A proline just ahead of a β-strand, with helices nearby, marks this site on a bacterial sugar phosphate isomerase/epimerase.

Target sequence: MMVGYHAHTQALPTTWDEACAQSPYNGINLDLGHYTAAGNKDQIEFVKKHHDRITSMHLKDRKNKEHGEANTPWGEGDTPLKEVLQLMKKEGYKFPATIEVEYPIPDGSDSVKEVGKCLAYAKAALA

Starting minibinder: QRINVEKDEEFPFIIFDVEDTDAERVYVVLIDKDGRRYLLELHYVPPLEFYQVVIFFGVEGVRYYFLDEYGNRLN

Computed backbone of the complex, before any changes:
């Protein structure tokens, strides 16, 4: 079983290269929102290149570096969530992708309701 | 401890809903149709204790582990 290495908002396209080269048991824990907020624009190409080494993906929507990096409700940020989900379905990528809510919970909502909104977004993307 | 696992009939969604547990941490091992294993830690999400929605194409099996604060397996 491969162990996924995390990176935060300092992630680069090459961040995992050395770890992955050192052992077949080293893998990538990819937070798609953090990767976007770090200023990267190659999310689709990164996932295509590294899909066999990704052990898990965290799905968050964040604004990119130029737009202030905020966590947002899904659809309001710069993270290509729809495009990545559609790529995974098209290519048959088997790594798990977890819905994560880290944006401020709106008045009259809660974490479970917000996860439900994210799930509805993902369902629409994969329809 | 109790874990409710719901799979969507139309989409590759798995919902983990863990209630009534003394566990400090809950881990899930997902198994795909090729036998490859993926380790996930479930997040604590109030008012539920542990709750997570995972998109996972081709689910074949699920294993789960409840751990106390010392890392001892409870199940």
């Amino acid at each position: 079983m491969m162990v996924g290495y995390h990176a935060h908002t300092q992630a680069l396209p090459t961040t995992w290269d050395e770890a992955c080269a050192q052992s077949p048991y080293n893998g990538i824990n990819l937070d798609l929102g953090h990767y976007t907020a770090a200023g990267n624009k190659d999310q689709i190409e990164f996932v295509k290149k590294h899909h066999d080494r990704i052990t898990s993906m965290h799905l968050k929507d964040r604004k990119n570096k130029e737009h202030g990096e905020a966590n947002t409700p899904w659809g309001e940020g710069d993270t290509p969530l729809k495009e990545v989900l559609q790529l995974m379905k098209k290519e048959g990528y088997k790594f798990p992708a977890t819905i994560e809510v880290e944006y401020p919970i709106p008045d009259g909502s809660d974490s479970v309701k917000e996860v439900g909104k994210c799930l509805a977004y993902a369902k629409a993307a994969l329809a | 401890q109790r874990i409710n696992v719901e799979k969507d009939e139309e989409f590759p969604f798995i919902i983990f809903d863990v209630e009534d547990t003394d566990a400090e941490r809950v881990y899930v091992v997902l198994i795909d149709k090729d036998g490859r294993r993926y380790l996930l830690e479930l997040h604590y999400v109030p008012p539920l204790e542990f709750y997570q929605v995972v998109i996972f194409f081709g689910v074949e099996g699920v294993r789960y582990y409840f751990l106390d604060e010392y890392g001892n397996r409870l199940n």

All structures and binding effects here are computed, not measured.

That proline, target Pro96, initially meets binder Leu30, Tyr38, Leu40, Val54 and Phe56. The binder's sixth strand pairs with the target's backbone at Ala97 and Ile99. Each variant makes swaps in the template, the best binder so far.

What do F13Y, H43N and I55P do together?

Prediction: The variant ranks far worse, and no reliable complex emerges. In the template, Phe13 lies against a target helix, His43 touches target Glu100, and Ile55 forms a backbone hydrogen bond with target Ala97. Proline lacks an amide hydrogen and may disrupt strand pairing, though its effect is not isolated.

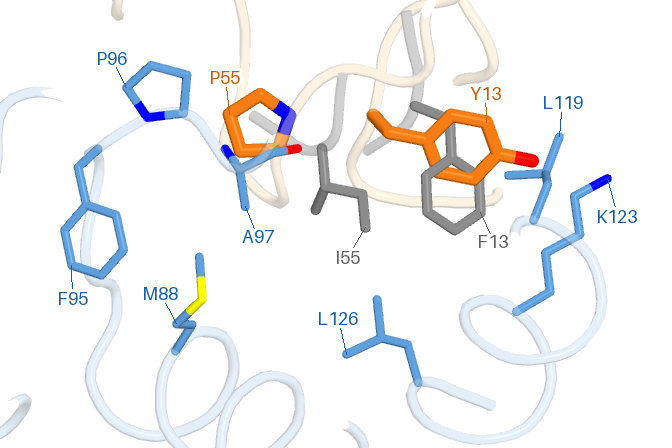
I55P and F13Y are overlaid on the template's pose near target Ala97 and Leu119, with old side chains gray, new ones orange and target residues blue. Only one of the repeated predictions is pictured each time, with dashes for its possible hydrogen bonds; some don't hold up in repeat predictions, and the text doesn't count them.

How do F11W, R36H and I55H fare?

Prediction: They are expected to hurt. Trp11 keeps target Leu126 and Ala127 but gives up Lys123, and His36 loses arginine's hydrogen bond to the backbone of target Asp52. His55 preserves the strand pairing, so the cost may lie in the lost side-chain contacts.

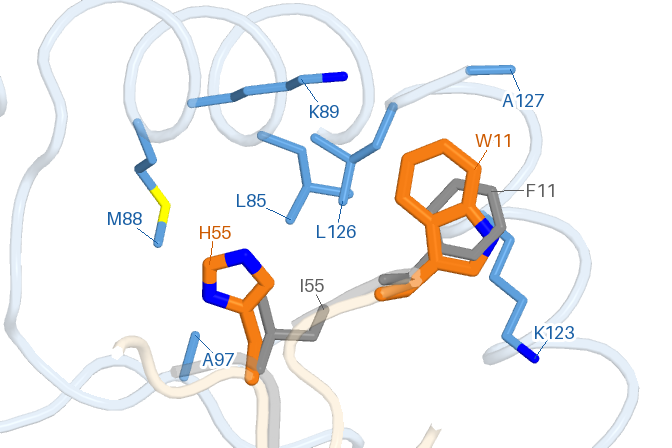
I55H and F11W appear with target Ala97, Lys123 and Leu126.

What follows from P47L and F56D?

Prediction: A large predicted loss follows, with no dependable pose. Binder Pro47 has no lasting contact to lose, whereas Phe56 covers target Lys94 and Pro96. Trading that ring for a small charged group is the likelier cause.

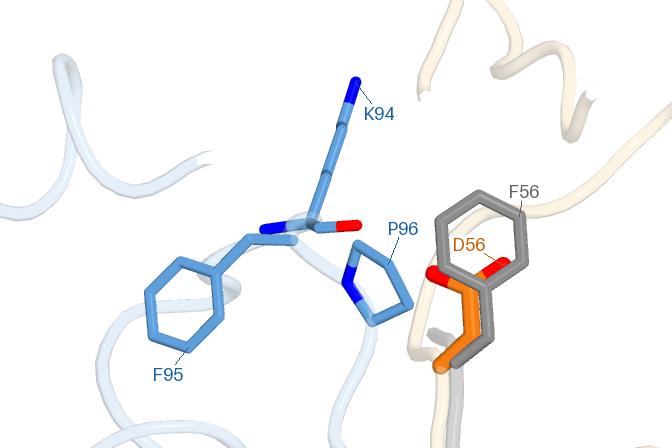
F56D is shown beside target Lys94, Phe95 and Pro96.

What about P47E with V53A?

Prediction: This pair ranks better and becomes the template. Glu47 only grazes target Ser111. Ala53 retains the backbone bond to target Ile99 but no longer reaches Val115. These contacts do not readily explain the gain.

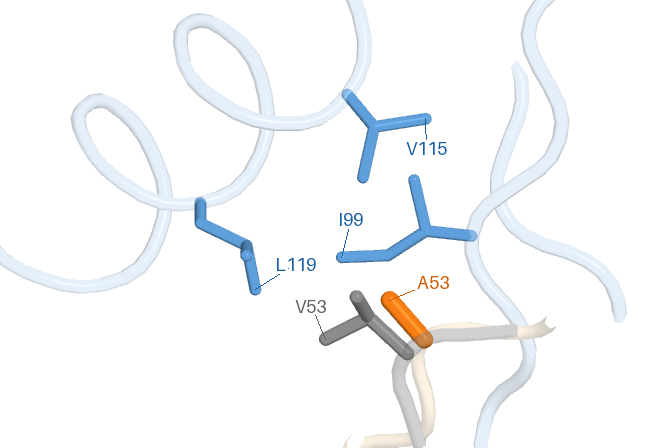
V53A is shown with target Ile99, Val115 and Leu119.

How does the binder respond to H43N, I55A and G58L?

Prediction: The swaps are predicted to improve binding, and all carry forward. Asn43 hydrogen-bonds to target Glu100, loop residue Leu58 meets target Gly92, and Ala55 gives up isoleucine's backbone bond to target Ala97. No swap can be credited alone.

The pose also shifts. In the templates that follow, binder Val54 and Phe56 pair with target Ile99 and Ala97, taking over from positions 53 and 55. Side chains alternate faces along a strand, so this shift changes what each one meets.

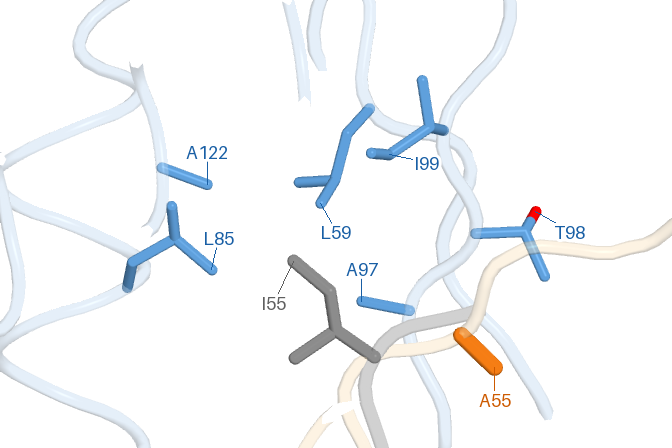
I55A appears near target Leu85, Ala97 and Thr98.

What is the effect of F13L and L30F?

Prediction: The variant underperforms badly in silico. Binder Phe13 rests on target Leu119, Ala122 and Leu126, while leucine merely brushes that helix. Phe30 loses leucine's contact with target Pro96. Both swaps stay hydrophobic, suggesting that shape matters too.

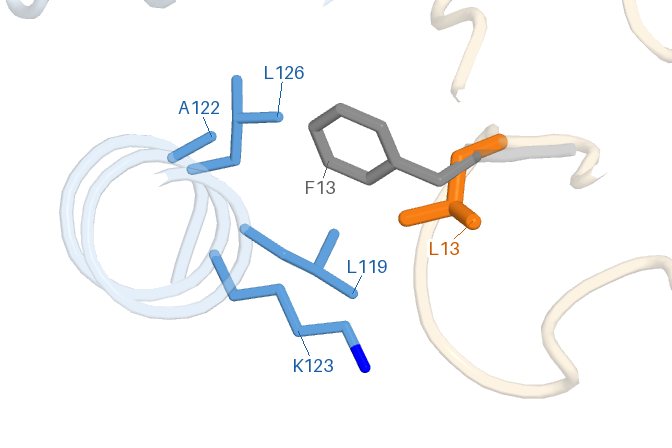
F13L faces target Leu119, Ala122, Lys123 and Leu126.

Where does Q52R rank?

Prediction: It ranks about level, and the template stays. Binder Gln52 only skims target Val115, and arginine finds no stable partner, so little appears to be lost or gained.

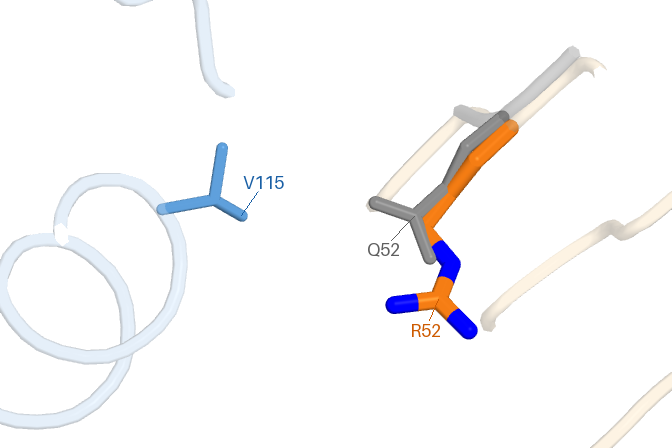
Q52R is drawn with target Val115.

What does F11Y do?

Prediction: Essentially no change is expected, and Phe11 is kept. Either ring lies against target Lys123, Leu126 and Ala127, so the added hydroxyl seems tolerated in this binder loop.

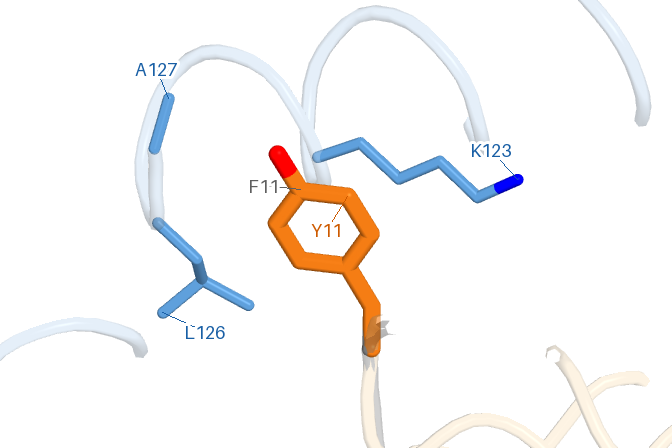
F11Y sits by target Lys123, Leu126 and Ala127.

How do F11M, D34F and L40H compare with the template?

Prediction: They are predicted to impair binding severely. Met11 loses target Ala127, and Phe34 forfeits a salt bridge with target Lys94. His40 hydrogen-bonds to target Thr98 but leaves Pro96. The new polar contact apparently cannot offset the combined losses.

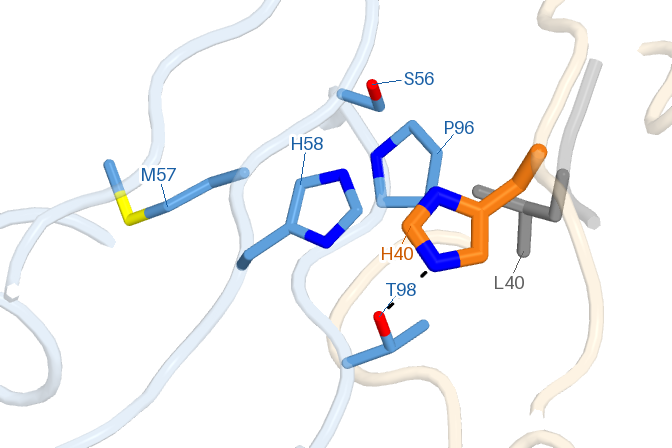
L40H appears with target His58, Pro96 and Thr98.

What happens with A53V?

Prediction: Restoring valine brings a predicted gain and a new template. In the shifted pose, binder Ala53 has no persistent contact, whereas valine reaches target Thr98. Its earlier removal came in another pose and alongside another swap, which shows why a position is worth revisiting when its surroundings change.

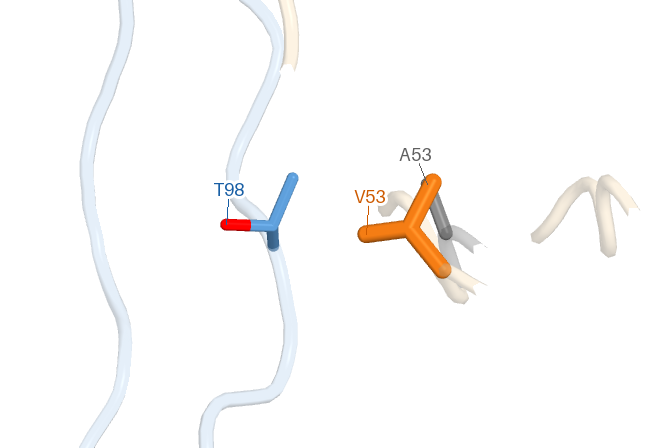
A53V is shown beside target Thr98.

What comes of pairing F11Y with V54S?

Prediction: The pair ranks far worse. Tyr11 keeps its contacts and was neutral alone, which points to Ser54. Serine retains the backbone bond to target Ile99 but loses Val115 and Leu119, probably leaving that hydrophobic patch poorly filled.

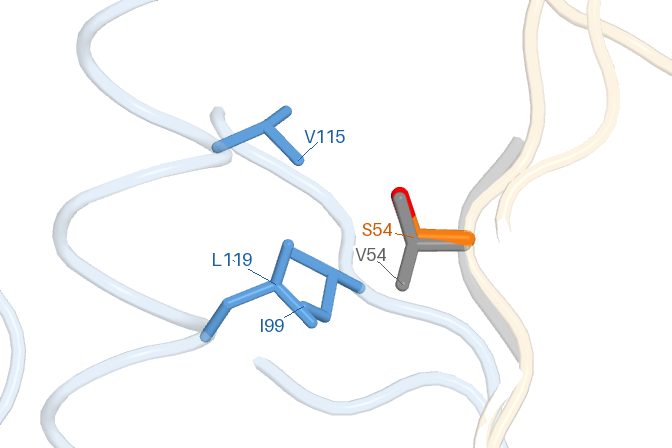
V54S is drawn among target Ile99, Val115 and Leu119.

How do F11R and R36D perform?

Prediction: They underperform in silico. Arg11 hydrogen-bonds to the backbone of target Lys123 but abandons Leu126 and Ala127. Asp36 exchanges bonds to the target backbone at Asp52 and Ile54 for a salt bridge with Lys94. The new interactions seem worth less than those they replace.

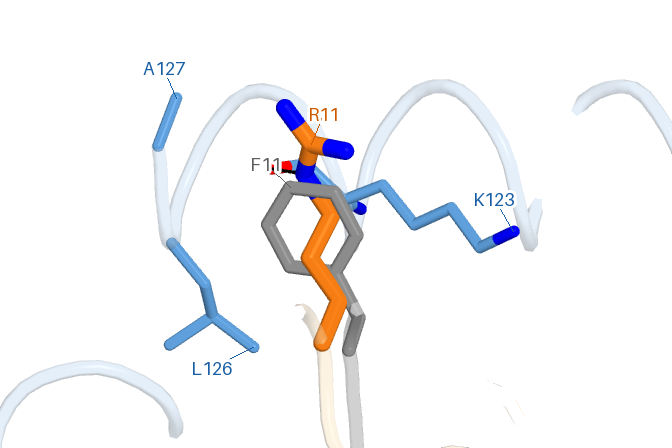
F11R appears near target Lys123, Leu126 and Ala127.

What results from R37L, Y38D and V54L?

Prediction: The predicted loss is large. Leu37 still touches target Met1, and Leu54 keeps valine's partners. Asp38 holds target Pro96 but loses tyrosine's contacts with Lys94 and Phe95. The missing ring is a plausible cause, although leucine could also fit less well at 54.

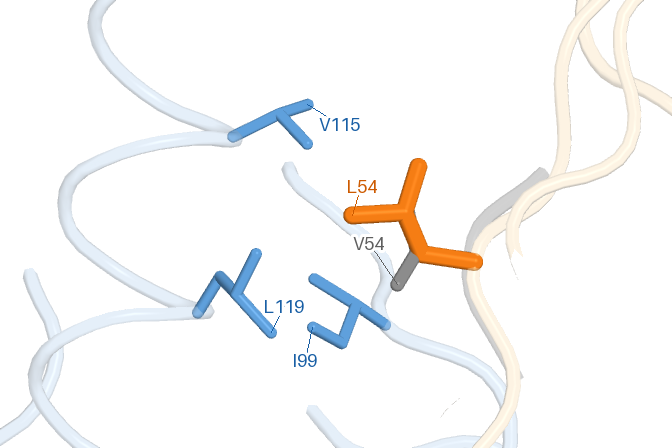
V54L is shown against target Ile99, Val115 and Leu119.

Where do V53I and A55N leave the design?

Prediction: It ranks much worse. Ile53 still meets target Thr98, and Asn55 adds a hydrogen bond to the backbone of target Ala97. Elsewhere, binder Phe13 loses target Ala122 and Leu126, and Asn43 loses target Glu100. Extra bulk on the strand may nudge the binder out of place.

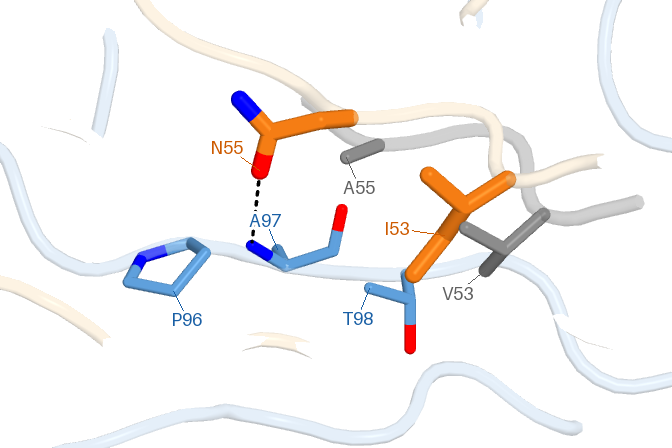
A55N and V53I lie along target Pro96, Ala97 and Thr98.

What does L40F change?

Prediction: This swap is expected to hurt. Like leucine, Phe40 contacts target Pro96 and Thr98, but binder Leu30 loses its hold on Pro96. The larger ring may crowd its neighbor on the adjacent strand.

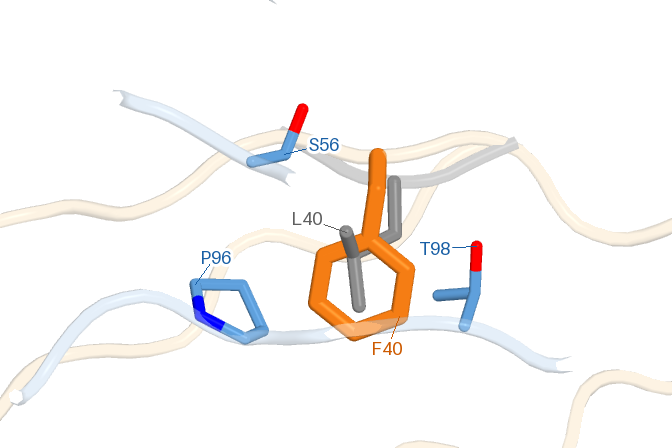
L40F is drawn with target Ser56, Pro96 and Thr98.

How does Q52W fare?

Prediction: It ranks worse. Tryptophan settles against target Val112 and Val115, which glutamine hardly reaches. However, binder Asp8 loses its salt bridge with target Lys123, and Phe13 loses target Ala122 and Leu126. Closer packing at one end of the helix seems to cost contact at the other.

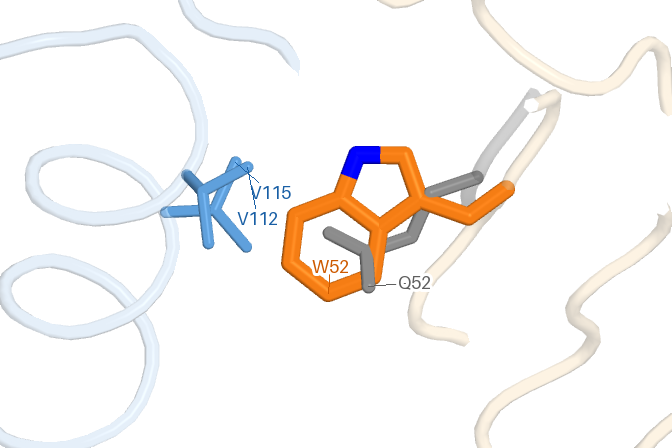
Q52W appears beside target Val112 and Val115.

What do Y38F, E47S and V54Y yield?

Prediction: They are predicted to impair binding greatly. Phe38 trades target Lys94 for Thr55, and Ser47 loses glutamate's hydrogen bond to the backbone of target Ser111. Tyr54 keeps the hydrophobic contacts but loses the backbone bond to target Ile99. Its bulk may push the strands apart, though the other swaps could contribute.

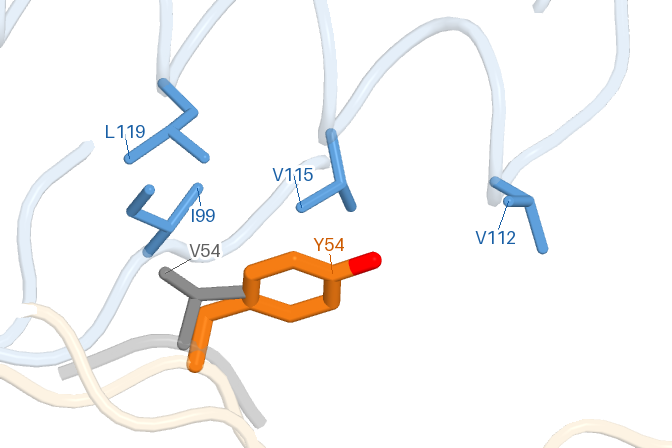
V54Y is shown with target Ile99, Val112, Val115 and Leu119.

What is the outcome of A55S with F56Y?

Prediction: The swaps are expected to hurt considerably. Ser55, like alanine, makes only glancing contact. Binder Phe56 nestles among target Leu85, Met88, Lys89 and Leu126, while tyrosine keeps only Met88 and loses the backbone bond to Ala97. This largely nonpolar pocket probably accommodates a hydroxyl poorly, although Ser55 may share the blame.

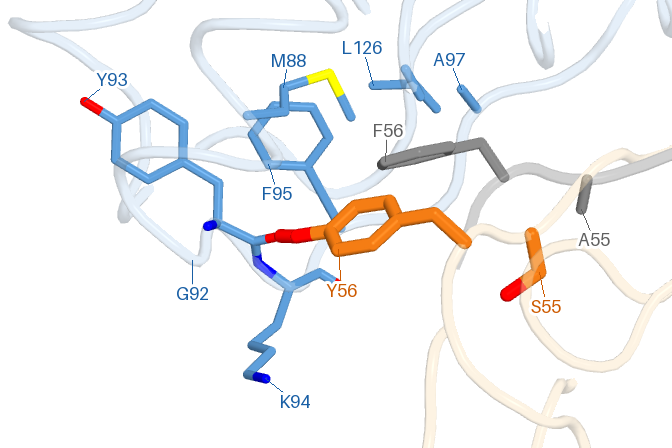
F56Y and A55S appear near target Met88, Ala97 and Leu126.

The best design overall carries H43N, P47E, I55A and G58L, with Val53 restored. It ranks far better than the start, and its interface is predicted with confidence.

Final sequence: QRINVEKDEEFPFIIFDVEDTDAERVYVVLIDKDGRRYLLELNYVPELEFYQVVAFFLVEGVRYYFLDEYGNRLN

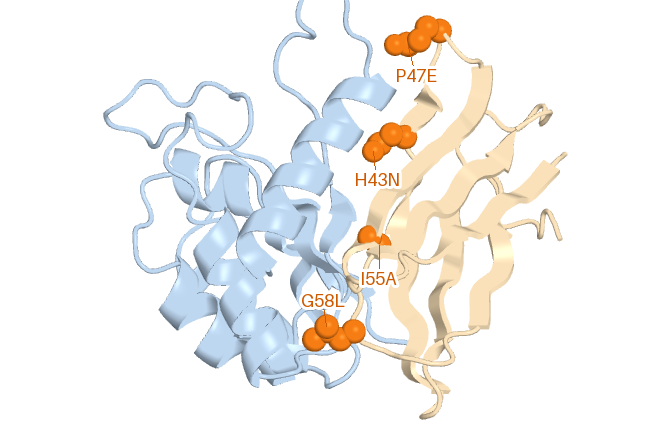
The final complex shows the target in pale blue and the binder in pale orange, with side chains that differ from the start as orange spheres.

The predictions favor a binder strand that pairs with target Ile99 and Ala97 while filling the adjacent hydrophobic surface, using compact valine at binder position 54 and phenylalanine at 56. On the strand's other face, they favor Val53 and small Ala55. Aromatic rings at binder 11 and 13 cover the target's last helix, and binder Leu30, Tyr38 and Leu40 surround target Pro96. Binder Asp8, Arg36, Asn43 and Glu47 add polar contacts around this core.

The predictions disfavor bulky rings at binder 40 and 52. On the less direct evidence of combined swaps, they also disfavor proline in the pairing strand, polar or larger side chains at 54 and 56, and loss of the rings at 11, 13 and 38.